# Edits to a nanobody designed against glutathione S-transferase

The target was glutathione S-transferase from Actinomycetota.

Target sequence: MTTSTPILHITERSLWEAARARGTYEMSTRGRTLQEEGFIHCSTRAQLPRTAAFYEGVDDLVVLVVDPSRLDAPVKYEAAKPGGEEFPHVYGPIPVDAVVDVETWD

Starting nanobody, numbered sequentially along the chain: QVQLVESGGGLVRTGGSLRLSCAASGSLDSPVNMKWYRQAPGLQREWIATILRDGTVNYASSVEGRFTGSRENEETVYLYLNNLEPEDTAVYYCEVFLWLDNVAYWGQGTQVTVSS

The two are predicted to dock like this:
Amino acid sequence: MTTSTPILHITERSLWEAARARGTYEMSTRGRTLQEEGFIHCSTRAQLPRTAAFYEGVDDLVVLVVDPSRLDAPVKYEAAKPGGEEFPHVYGPIPVDAVVDVETWD
Amino acid sequence: QVQLVESGGGLVRTGGSLRLSCAASGSLDSPVNMKWYRQAPGLQREWIATILRDGTVNYASSVEGRFTGSRENEETVYLYLNNLEPEDTAVYYCEVFLWLDNVAYWGQGTQVTVSS
Repeated sequence: MTTSTPILHITERSLWEAARARGTYEMSTRGRTLQEEGFIHCSTRAQLPRTAAFYEGVDDLVVLVVDPSRLDAPVKYEAAKPGGEEFPHVYGPIPVDAVVDVETWD
Repeated sequence: QVQLVESGGGLVRTGGSLRLSCAASGSLDSPVNMKWYRQAPGLQREWIATILRDGTVNYASSVEGRFTGSRENEETVYLYLNNLEPEDTAVYYCEVFLWLDNVAYWGQGTQVTVSS
């Protein structure tokens, strides 16, 4: 069985549409690139409302539903502090084929 | 609160070298990614390097091969500037982005001036 729990990435629709044209998604968060951050910030389903709060006032958000089994890059669950809440970080580009669904965030 | 202090800037001739440092203090309990940016007069701030918590360094293409980042410890990173050219003249800034707080902290910058 290759079913894996998806990880989620909230972003602007325009950034996702640009990635679809290129074949890979390489933004991290709030206008910061993968290269600048070193990884793409993601969340679990339970964590999503907290991270979506960072985008208050931003229109036209989407949530990329990522199948981690389709990633070439490592996924690391990391906290900013020892013992803190861990979030999934994708240490490389997300191929558009790894995005198995796109949800509207309202 | 996080405070960042850059140092090591100065005046240097074309082809010269400098070492910049950034020291973080305040509410950091573990290593965070520490980033270098620069801003030349009249231009937008430009990302140039990110030193990850494990010491891995990503570089902008404009400086790759000439600049080298390194991490001394959890709170201090360096940027070695080699083969400097007049277009490298800028204020160099260090930044830490605390994603969970949705806040970026910046140092006040250190001036690098490269003369012909």

None of these binders was made or assayed; all structures and effects on binding are predictions.

## Design 1: p.Asn33Lys

Binder Asn33, in CDR1, hydrogen-bonded to the backbone of target Glu37. Replacing it with lysine was predicted to impair binding severely, and the starting nanobody remained the reference. The variant could not be placed reliably on the target. Lysine was probably too long to reproduce the short amide's backbone bond, despite the acidic residue nearby.

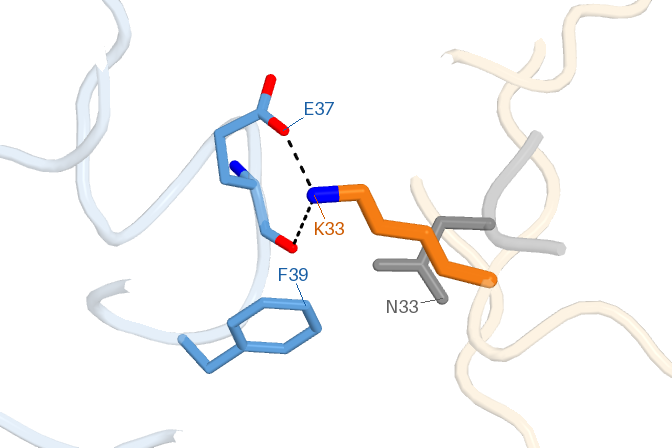
The p.Asn33Lys edit, with the old side chain in gray, the new one in orange, and target Glu37 and Phe39 in blue. Here and below, any dashes link polar atoms that lie close in one sampled model; the description keeps to bonds found in a majority of the models.

## Design 2: p.Asn58Asp

In CDR2, aspartate replaced binder Asn58, which hydrogen-bonded to the backbone of target Gln35. The modelled interface deteriorated sharply, leaving no dependable binding orientation. Aspartate has asparagine's shape but cannot donate a side-chain hydrogen bond, and its charge may have been unwelcome near target Glu36 and Glu37.

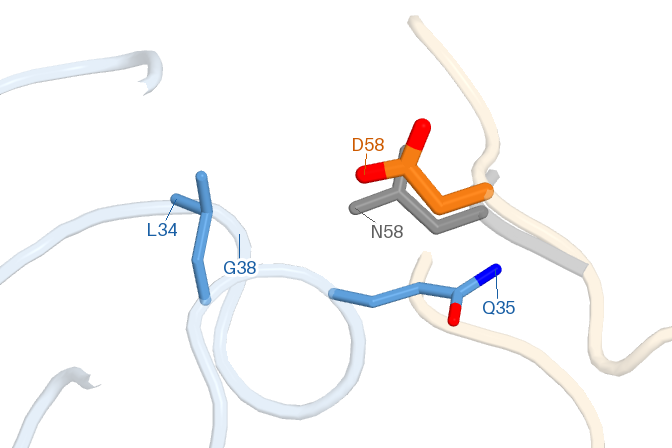
The p.Asn58Asp edit beside target Leu34, Gln35 and Gly38.

## Design 3: p.Thr50Glu

Binder Thr50, in CDR2, rested against target Glu36 and hydrogen-bonded to its backbone. Glutamate here was expected to hurt binding greatly. The arrangement of the complex became uncertain, plausibly because the short hydroxyl donor was lost, with repulsion from target Glu36 as a possible added cost.

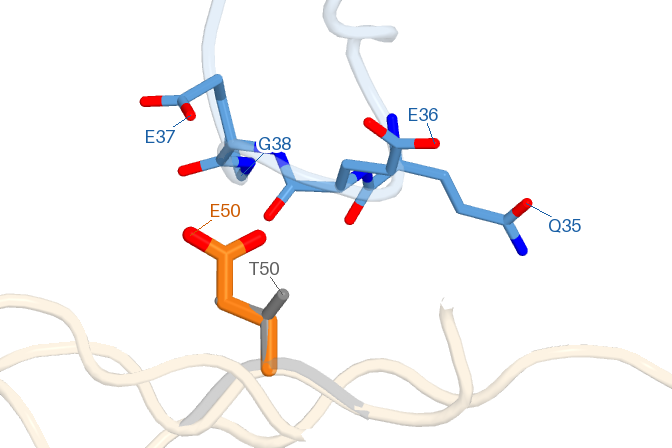
The p.Thr50Glu variant laid onto the reference pose, with target Gln35, Glu36, Glu37 and Gly38.

## Design 4: p.Asp101Pro

Binder Asp101, in CDR3, had no persistent contact with the target. Changing it to proline was predicted to improve binding, and this design became the reference. Pro101 only grazed target Phe54, but neighboring binder Leu100 now lay against that ring. Proline may have steadied the loop while removing a charge near a hydrophobic surface.

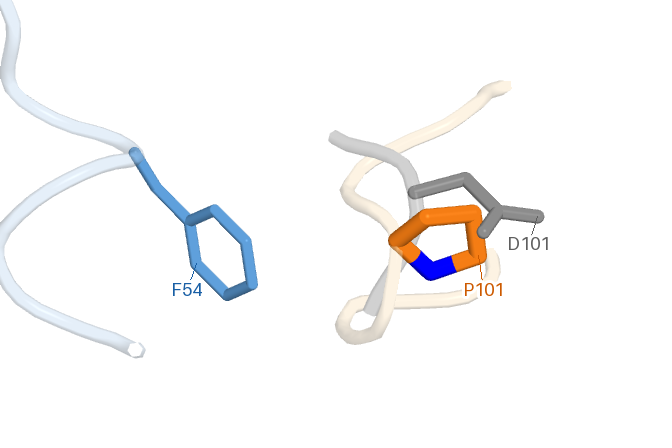
The p.Asp101Pro edit near target Phe54.

## Design 5: p.Glu95Ile

Isoleucine replaced binder Glu95, a CDR3 residue that formed a salt bridge with target Arg32. The modelled interface deteriorated markedly. Ile95 found no lasting partner, binder Phe97 lost contact with target Thr29, and binder Trp99 switched its hydrogen bond from target Thr29 to His41. Loss of the charge pair was the likeliest cause.

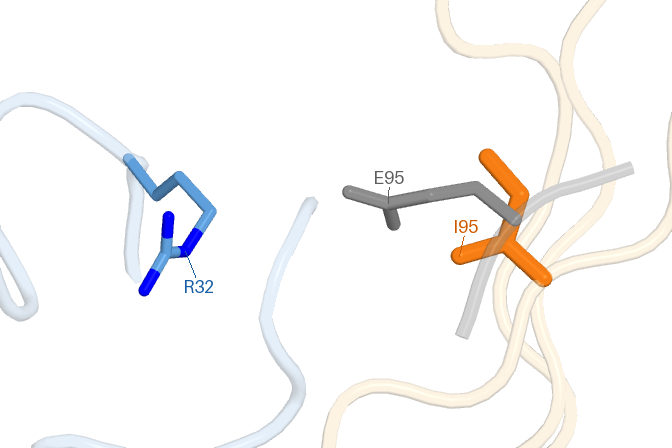
The p.Glu95Ile edit with target Arg32.

## Design 6: p.Pro31Ala and p.Phe97Trp

Binder Pro31, in CDR1 and without a stable target contact, became alanine. Binder Phe97, in CDR3 and lying against target Thr29, Arg32 and Glu37, became tryptophan. The pair was expected to help binding, and both edits entered the reference.

Ala31 made no steady contact either, whereas Trp97 kept the old ring's partners and added target Arg30 and His41. Binder Val32 met target Ala80, and binder Pro101 settled against target Phe54 as binder Trp99 and Asn102 left it. Trp99 also traded its hydrogen bond to target Thr29 for one to Tyr55. The larger indole may have filled the site better, but neither edit was tried alone, so the gain belonged to the pair.

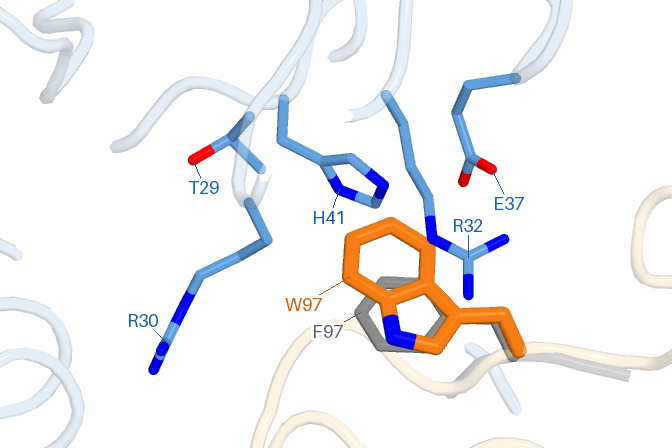
The p.Phe97Trp edit among target Thr29, Arg30, Arg32, Glu37 and His41.

## Design 7: p.Arg53Met

Binder Arg53, in CDR2, only brushed target Glu78 in the reference. Methionine left predicted binding essentially unchanged and was not retained. It made glancing contact with target Glu78 and Tyr91, suggesting that neither side chain contributed much here.

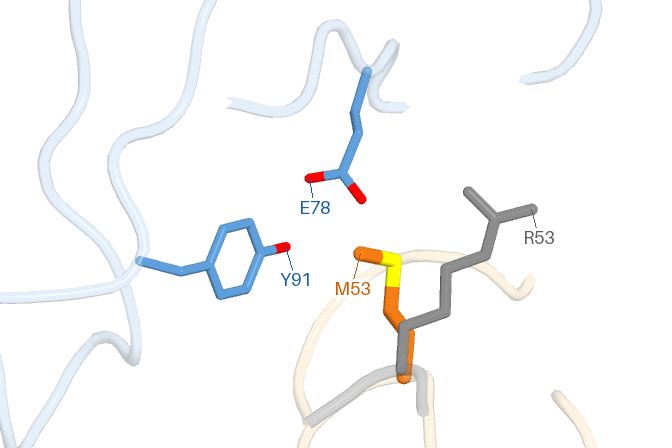
The p.Arg53Met edit near target Glu78 and Tyr91.

## Design 8: p.Asn33Tyr

Tyrosine replaced binder Asn33, which now touched target Phe39 as well as bonding to the Glu37 backbone. The edit was expected to hurt binding badly, and no well-defined complex emerged. As with lysine, a larger side chain probably could not fit where asparagine reached the target's main chain.

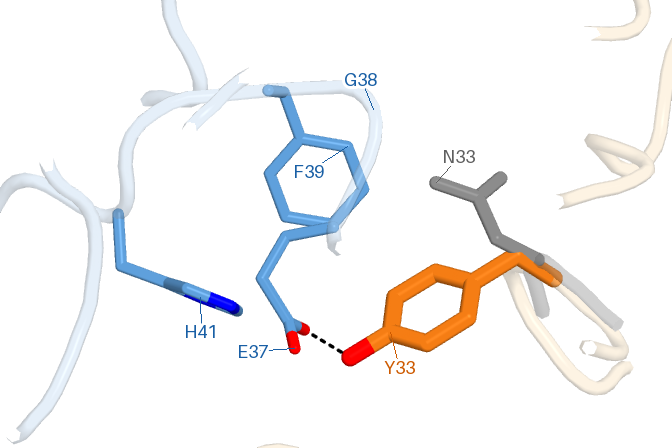
The p.Asn33Tyr edit with target Glu37, Gly38, Phe39 and His41.

## Design 9: p.Glu95Tyr

Binder Glu95, still paired with target Arg32, was changed to tyrosine. This was predicted to impair binding heavily, and the nanobody's position became uncertain. An aromatic ring can stack against arginine, but here it apparently could not stand in for the salt bridge.

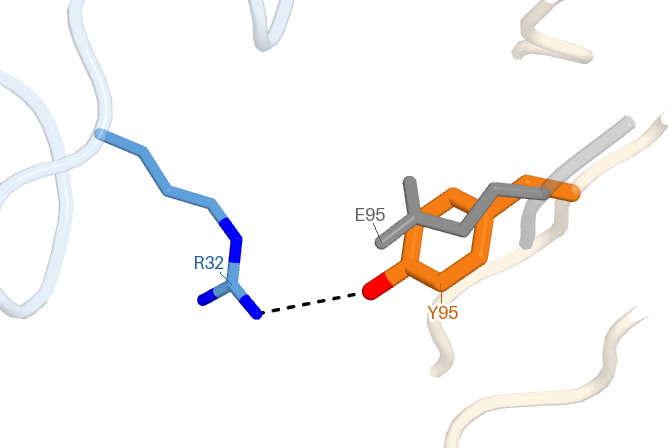
The p.Glu95Tyr edit beside target Arg32.

## Design 10: p.Tyr59Ile

Binder Tyr59, in CDR2, hydrogen-bonded through its own backbone to target Gln35. With isoleucine, the modelled interface was about as good as before, and the reference was kept. The bond survived, and binder framework residue Tyr37 gained contact with target Glu36. The tolerance probably arose because a main-chain bond depends little on the side chain.

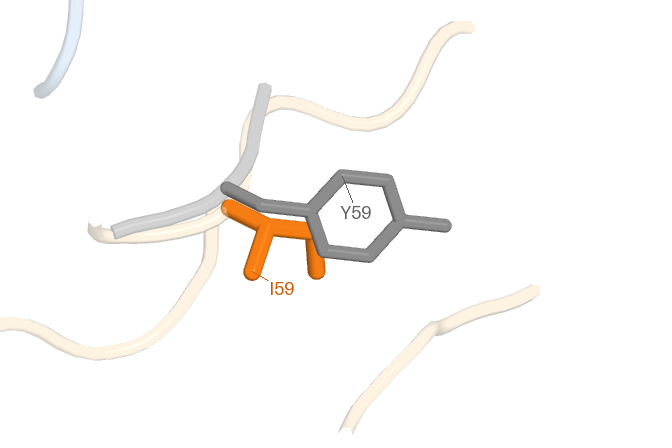
The p.Tyr59Ile edit, with no target residue near enough to be drawn.

## Design 11: p.Thr50Ala

Alanine replaced binder Thr50, which hydrogen-bonded to the backbone of target Glu36. The modelled interface deteriorated severely, with no trustworthy placement of the binder. Since alanine adds neither bulk nor charge, the result suggested that threonine itself mattered, most likely through its hydroxyl.

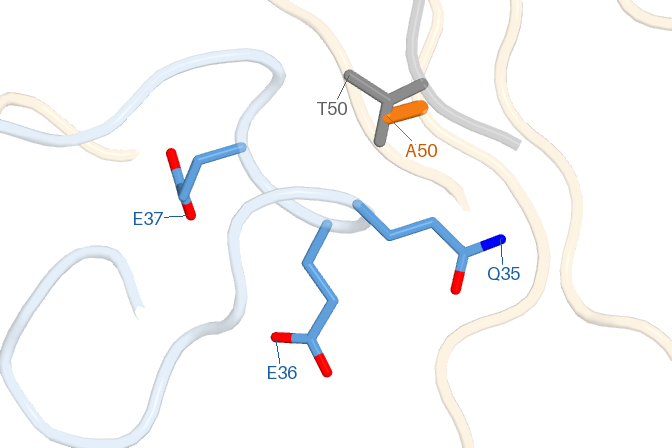
The p.Thr50Ala edit with target Gln35, Glu36 and Glu37.

## Design 12: p.Val32Ile

Binder Val32, in CDR1, sat against target Ala80 and was lengthened to isoleucine. The edit was predicted to improve binding and was carried into the reference. Ile32 kept the Ala80 contact, binder Tyr37 met target Glu36, and binder Trp97 gained target Phe39 and Phe54. Binder Trp99 gave up target Thr29, Thr51 and its hydrogen bond to Tyr55. The extra carbon may have given a snugger fit and shifted the CDR3 rings, although the contacts at position 32 alone did not explain the gain.

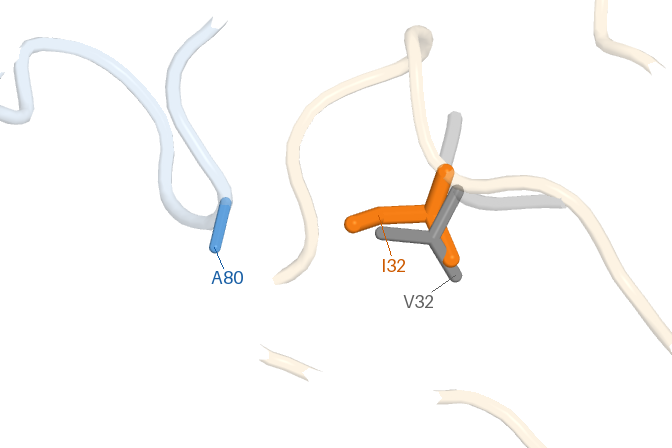
The p.Val32Ile edit beside target Ala80.

## Design 13: p.Ile32Trp

Binder Ile32, in contact with target Ala80, was enlarged to tryptophan. This was expected to hurt binding substantially. Trp32 held no steady contact, and binder Asp29 lost its packing against target Ala79 and Ala80 along with its main-chain hydrogen bond to Ala80. The indole was probably too bulky to let CDR1 sit close to this target loop.

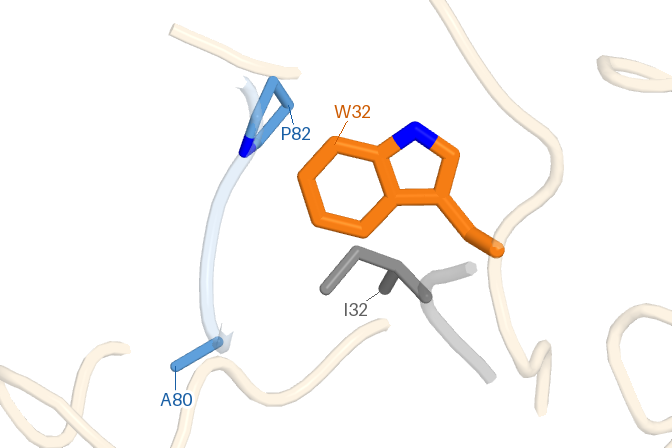
The p.Ile32Trp edit near target Ala80 and Pro82.

## Design 14: p.Asp29Glu

Binder Asp29, in CDR1, lay along target Ala79, Ala80 and Lys81, with a backbone-to-backbone hydrogen bond to Ala80. Glutamate was predicted to be roughly neutral for binding and was not adopted. Glu29 kept the bond and the Ala80 and Lys81 contacts. Binder Arg53 gained a salt bridge with target Glu78, and binder Trp97 reached target Thr29, while binder Ala31 and Ile32 lost target Glu78 and Ala80, respectively. With the charge and backbone bond preserved, these shifts may have cancelled out.

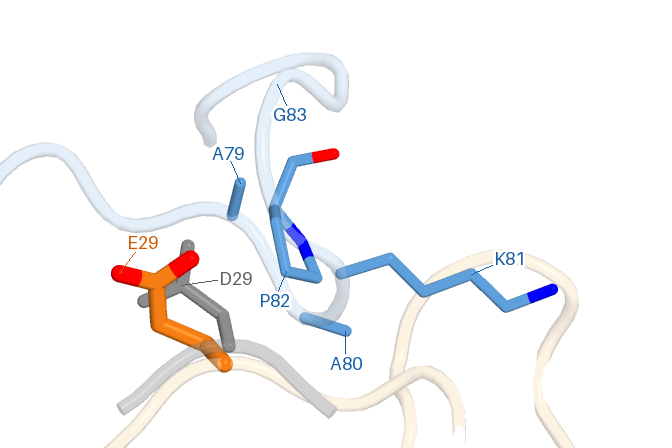
The p.Asp29Glu edit along target Ala79, Ala80, Lys81, Pro82 and Gly83.

## Design 15: p.Thr50Phe

Phenylalanine replaced binder Thr50, which touched target Glu36 and bonded to its backbone. The edit was predicted to impair binding greatly and gave no reliable bound arrangement. Acidic, small and aromatic replacements had now fared alike, consistent with a need for a compact hydroxyl-bearing side chain.

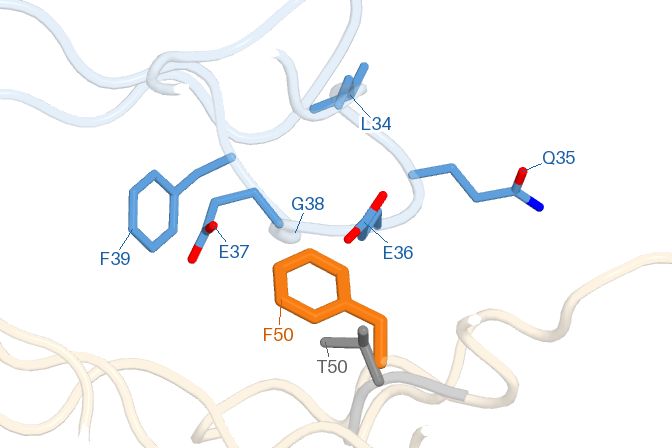
The p.Thr50Phe variant laid onto the reference pose, with target residues Leu34 through Phe39.

## Design 16: p.Glu95Gln

Binder Glu95, the salt-bridge partner of target Arg32, was changed to its neutral amide, glutamine. The modelled interface deteriorated steeply. Gln95 made no lasting contact, and a new salt bridge between binder Arg53 and target Glu78 did not compensate. Because glutamine nearly matches glutamate in size, this was the clearest sign that the negative charge mattered.

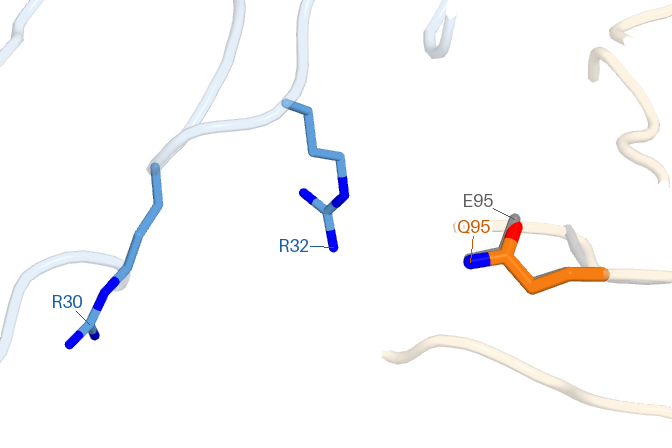
The p.Glu95Gln edit with target Arg30 and Arg32.

## Design 17: p.Glu95Tyr

Tyrosine again replaced binder Glu95 opposite target Arg32, this time in the reference carrying Ile32. It was once more expected to hurt binding severely, and the binding orientation was unresolved. The CDR1 edit apparently had not eased the dependence on the salt bridge.

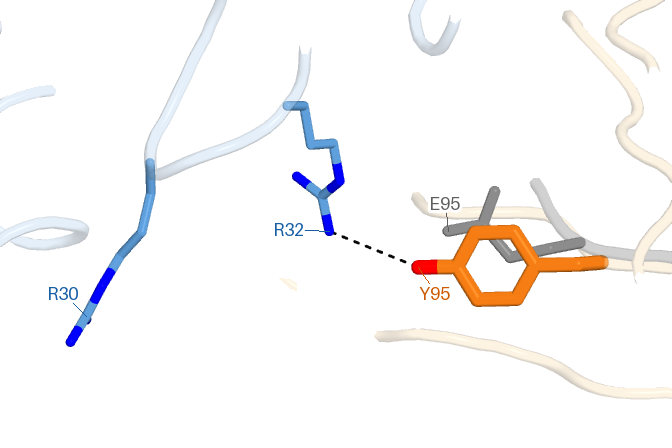
The p.Glu95Tyr edit near target Arg30 and Arg32.

## Design 18: p.Ser30Gly and p.Leu98Val

Binder Ser30, in CDR1, had no persistent target contact and became glycine. Binder Leu98, in CDR3, leaned on target Ala80 and Lys81 and became valine. Together, the edits were predicted to impair binding strongly.

Both new residues merely skimmed target Ala80, and binder Asp29 lost its contacts with target Ala79 and Ala80, including the backbone bond. Binder Trp97 and Trp99 gained target Thr29, and Trp99 also reached Thr51. A shorter side chain, a more flexible CDR1 or both may have loosened the hold on the Ala80 loop; their effects could not be separated.

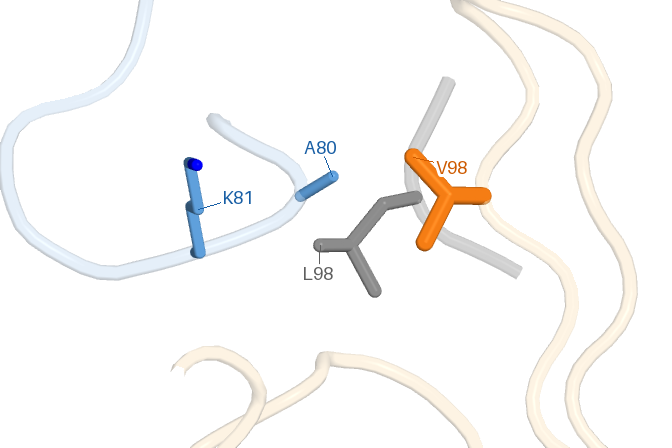
The p.Leu98Val edit beside target Ala80 and Lys81.

## Design 19: p.Asn102Val

Binder Asn102, in CDR3, rested against target Phe54 and was changed to valine. The modelled interface deteriorated greatly, although Val102 still touched Phe54 and binder Leu100 joined it there. Binder Asp29 exchanged target Ala79 for Pro82, while binder Ala31 and Trp97 lost target Glu78 and Glu37, respectively. The contacts did not clearly explain so large an effect; the branched valine may have altered the loop's shape.

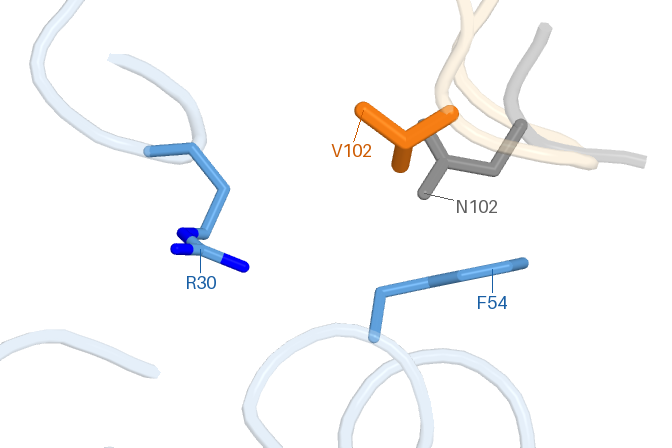
The p.Asn102Val edit with target Arg30 and Phe54.

## The combined edits: p.Pro31Ala, p.Val32Ile, p.Phe97Trp and p.Asp101Pro

Design 12, carrying these four edits, was the best overall. It was predicted to bind far better than the starting nanobody, and its interface was modelled with confidence.

Final sequence: QVQLVESGGGLVRTGGSLRLSCAASGSLDSAINMKWYRQAPGLQREWIATILRDGTVNYASSVEGRFTGSRENEETVYLYLNNLEPEDTAVYYCEVWLWLPNVAYWGQGTQVTVSS

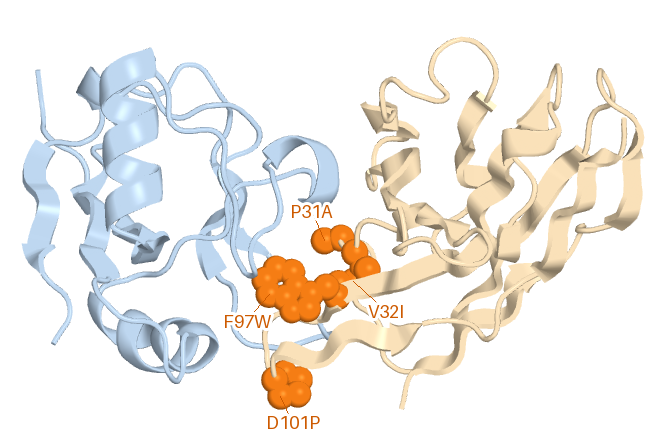
The whole final complex, with the target in pale blue, the binder in pale orange and the side chains that differ from the start as orange spheres.

## What the predictions favored

The predictions favored keeping a precise set of polar contacts: an acidic binder Glu95 against target Arg32, and short hydrogen-bonding side chains at binder Asn33, Thr50 and Asn58 against the backbone of target Gln35 to Glu37. Every replacement tried at these positions was expected to hurt badly. Binder Lys35, Tyr37 and Trp47 also met this target segment but were never varied.

Around these anchors, the predictions favored closer nonpolar packing: proline at binder position 101, tryptophan at 97 together with alanine at 31, and a medium-sized aliphatic isoleucine at 32. In the final model, binder Trp97 and Trp99 covered a ring-rich target surface including Phe39, His41, Phe54, Phe87 and His89, while binder Asp29, Ile32 and Leu98 held the target loop around Ala80.

Binder positions 29, 53 and 59 tolerated the edits tried without benefit. Beyond changes to the polar anchors, the predictions argued against a bulky aromatic at 32, valine at 102, and glycine at 30 combined with valine at 98.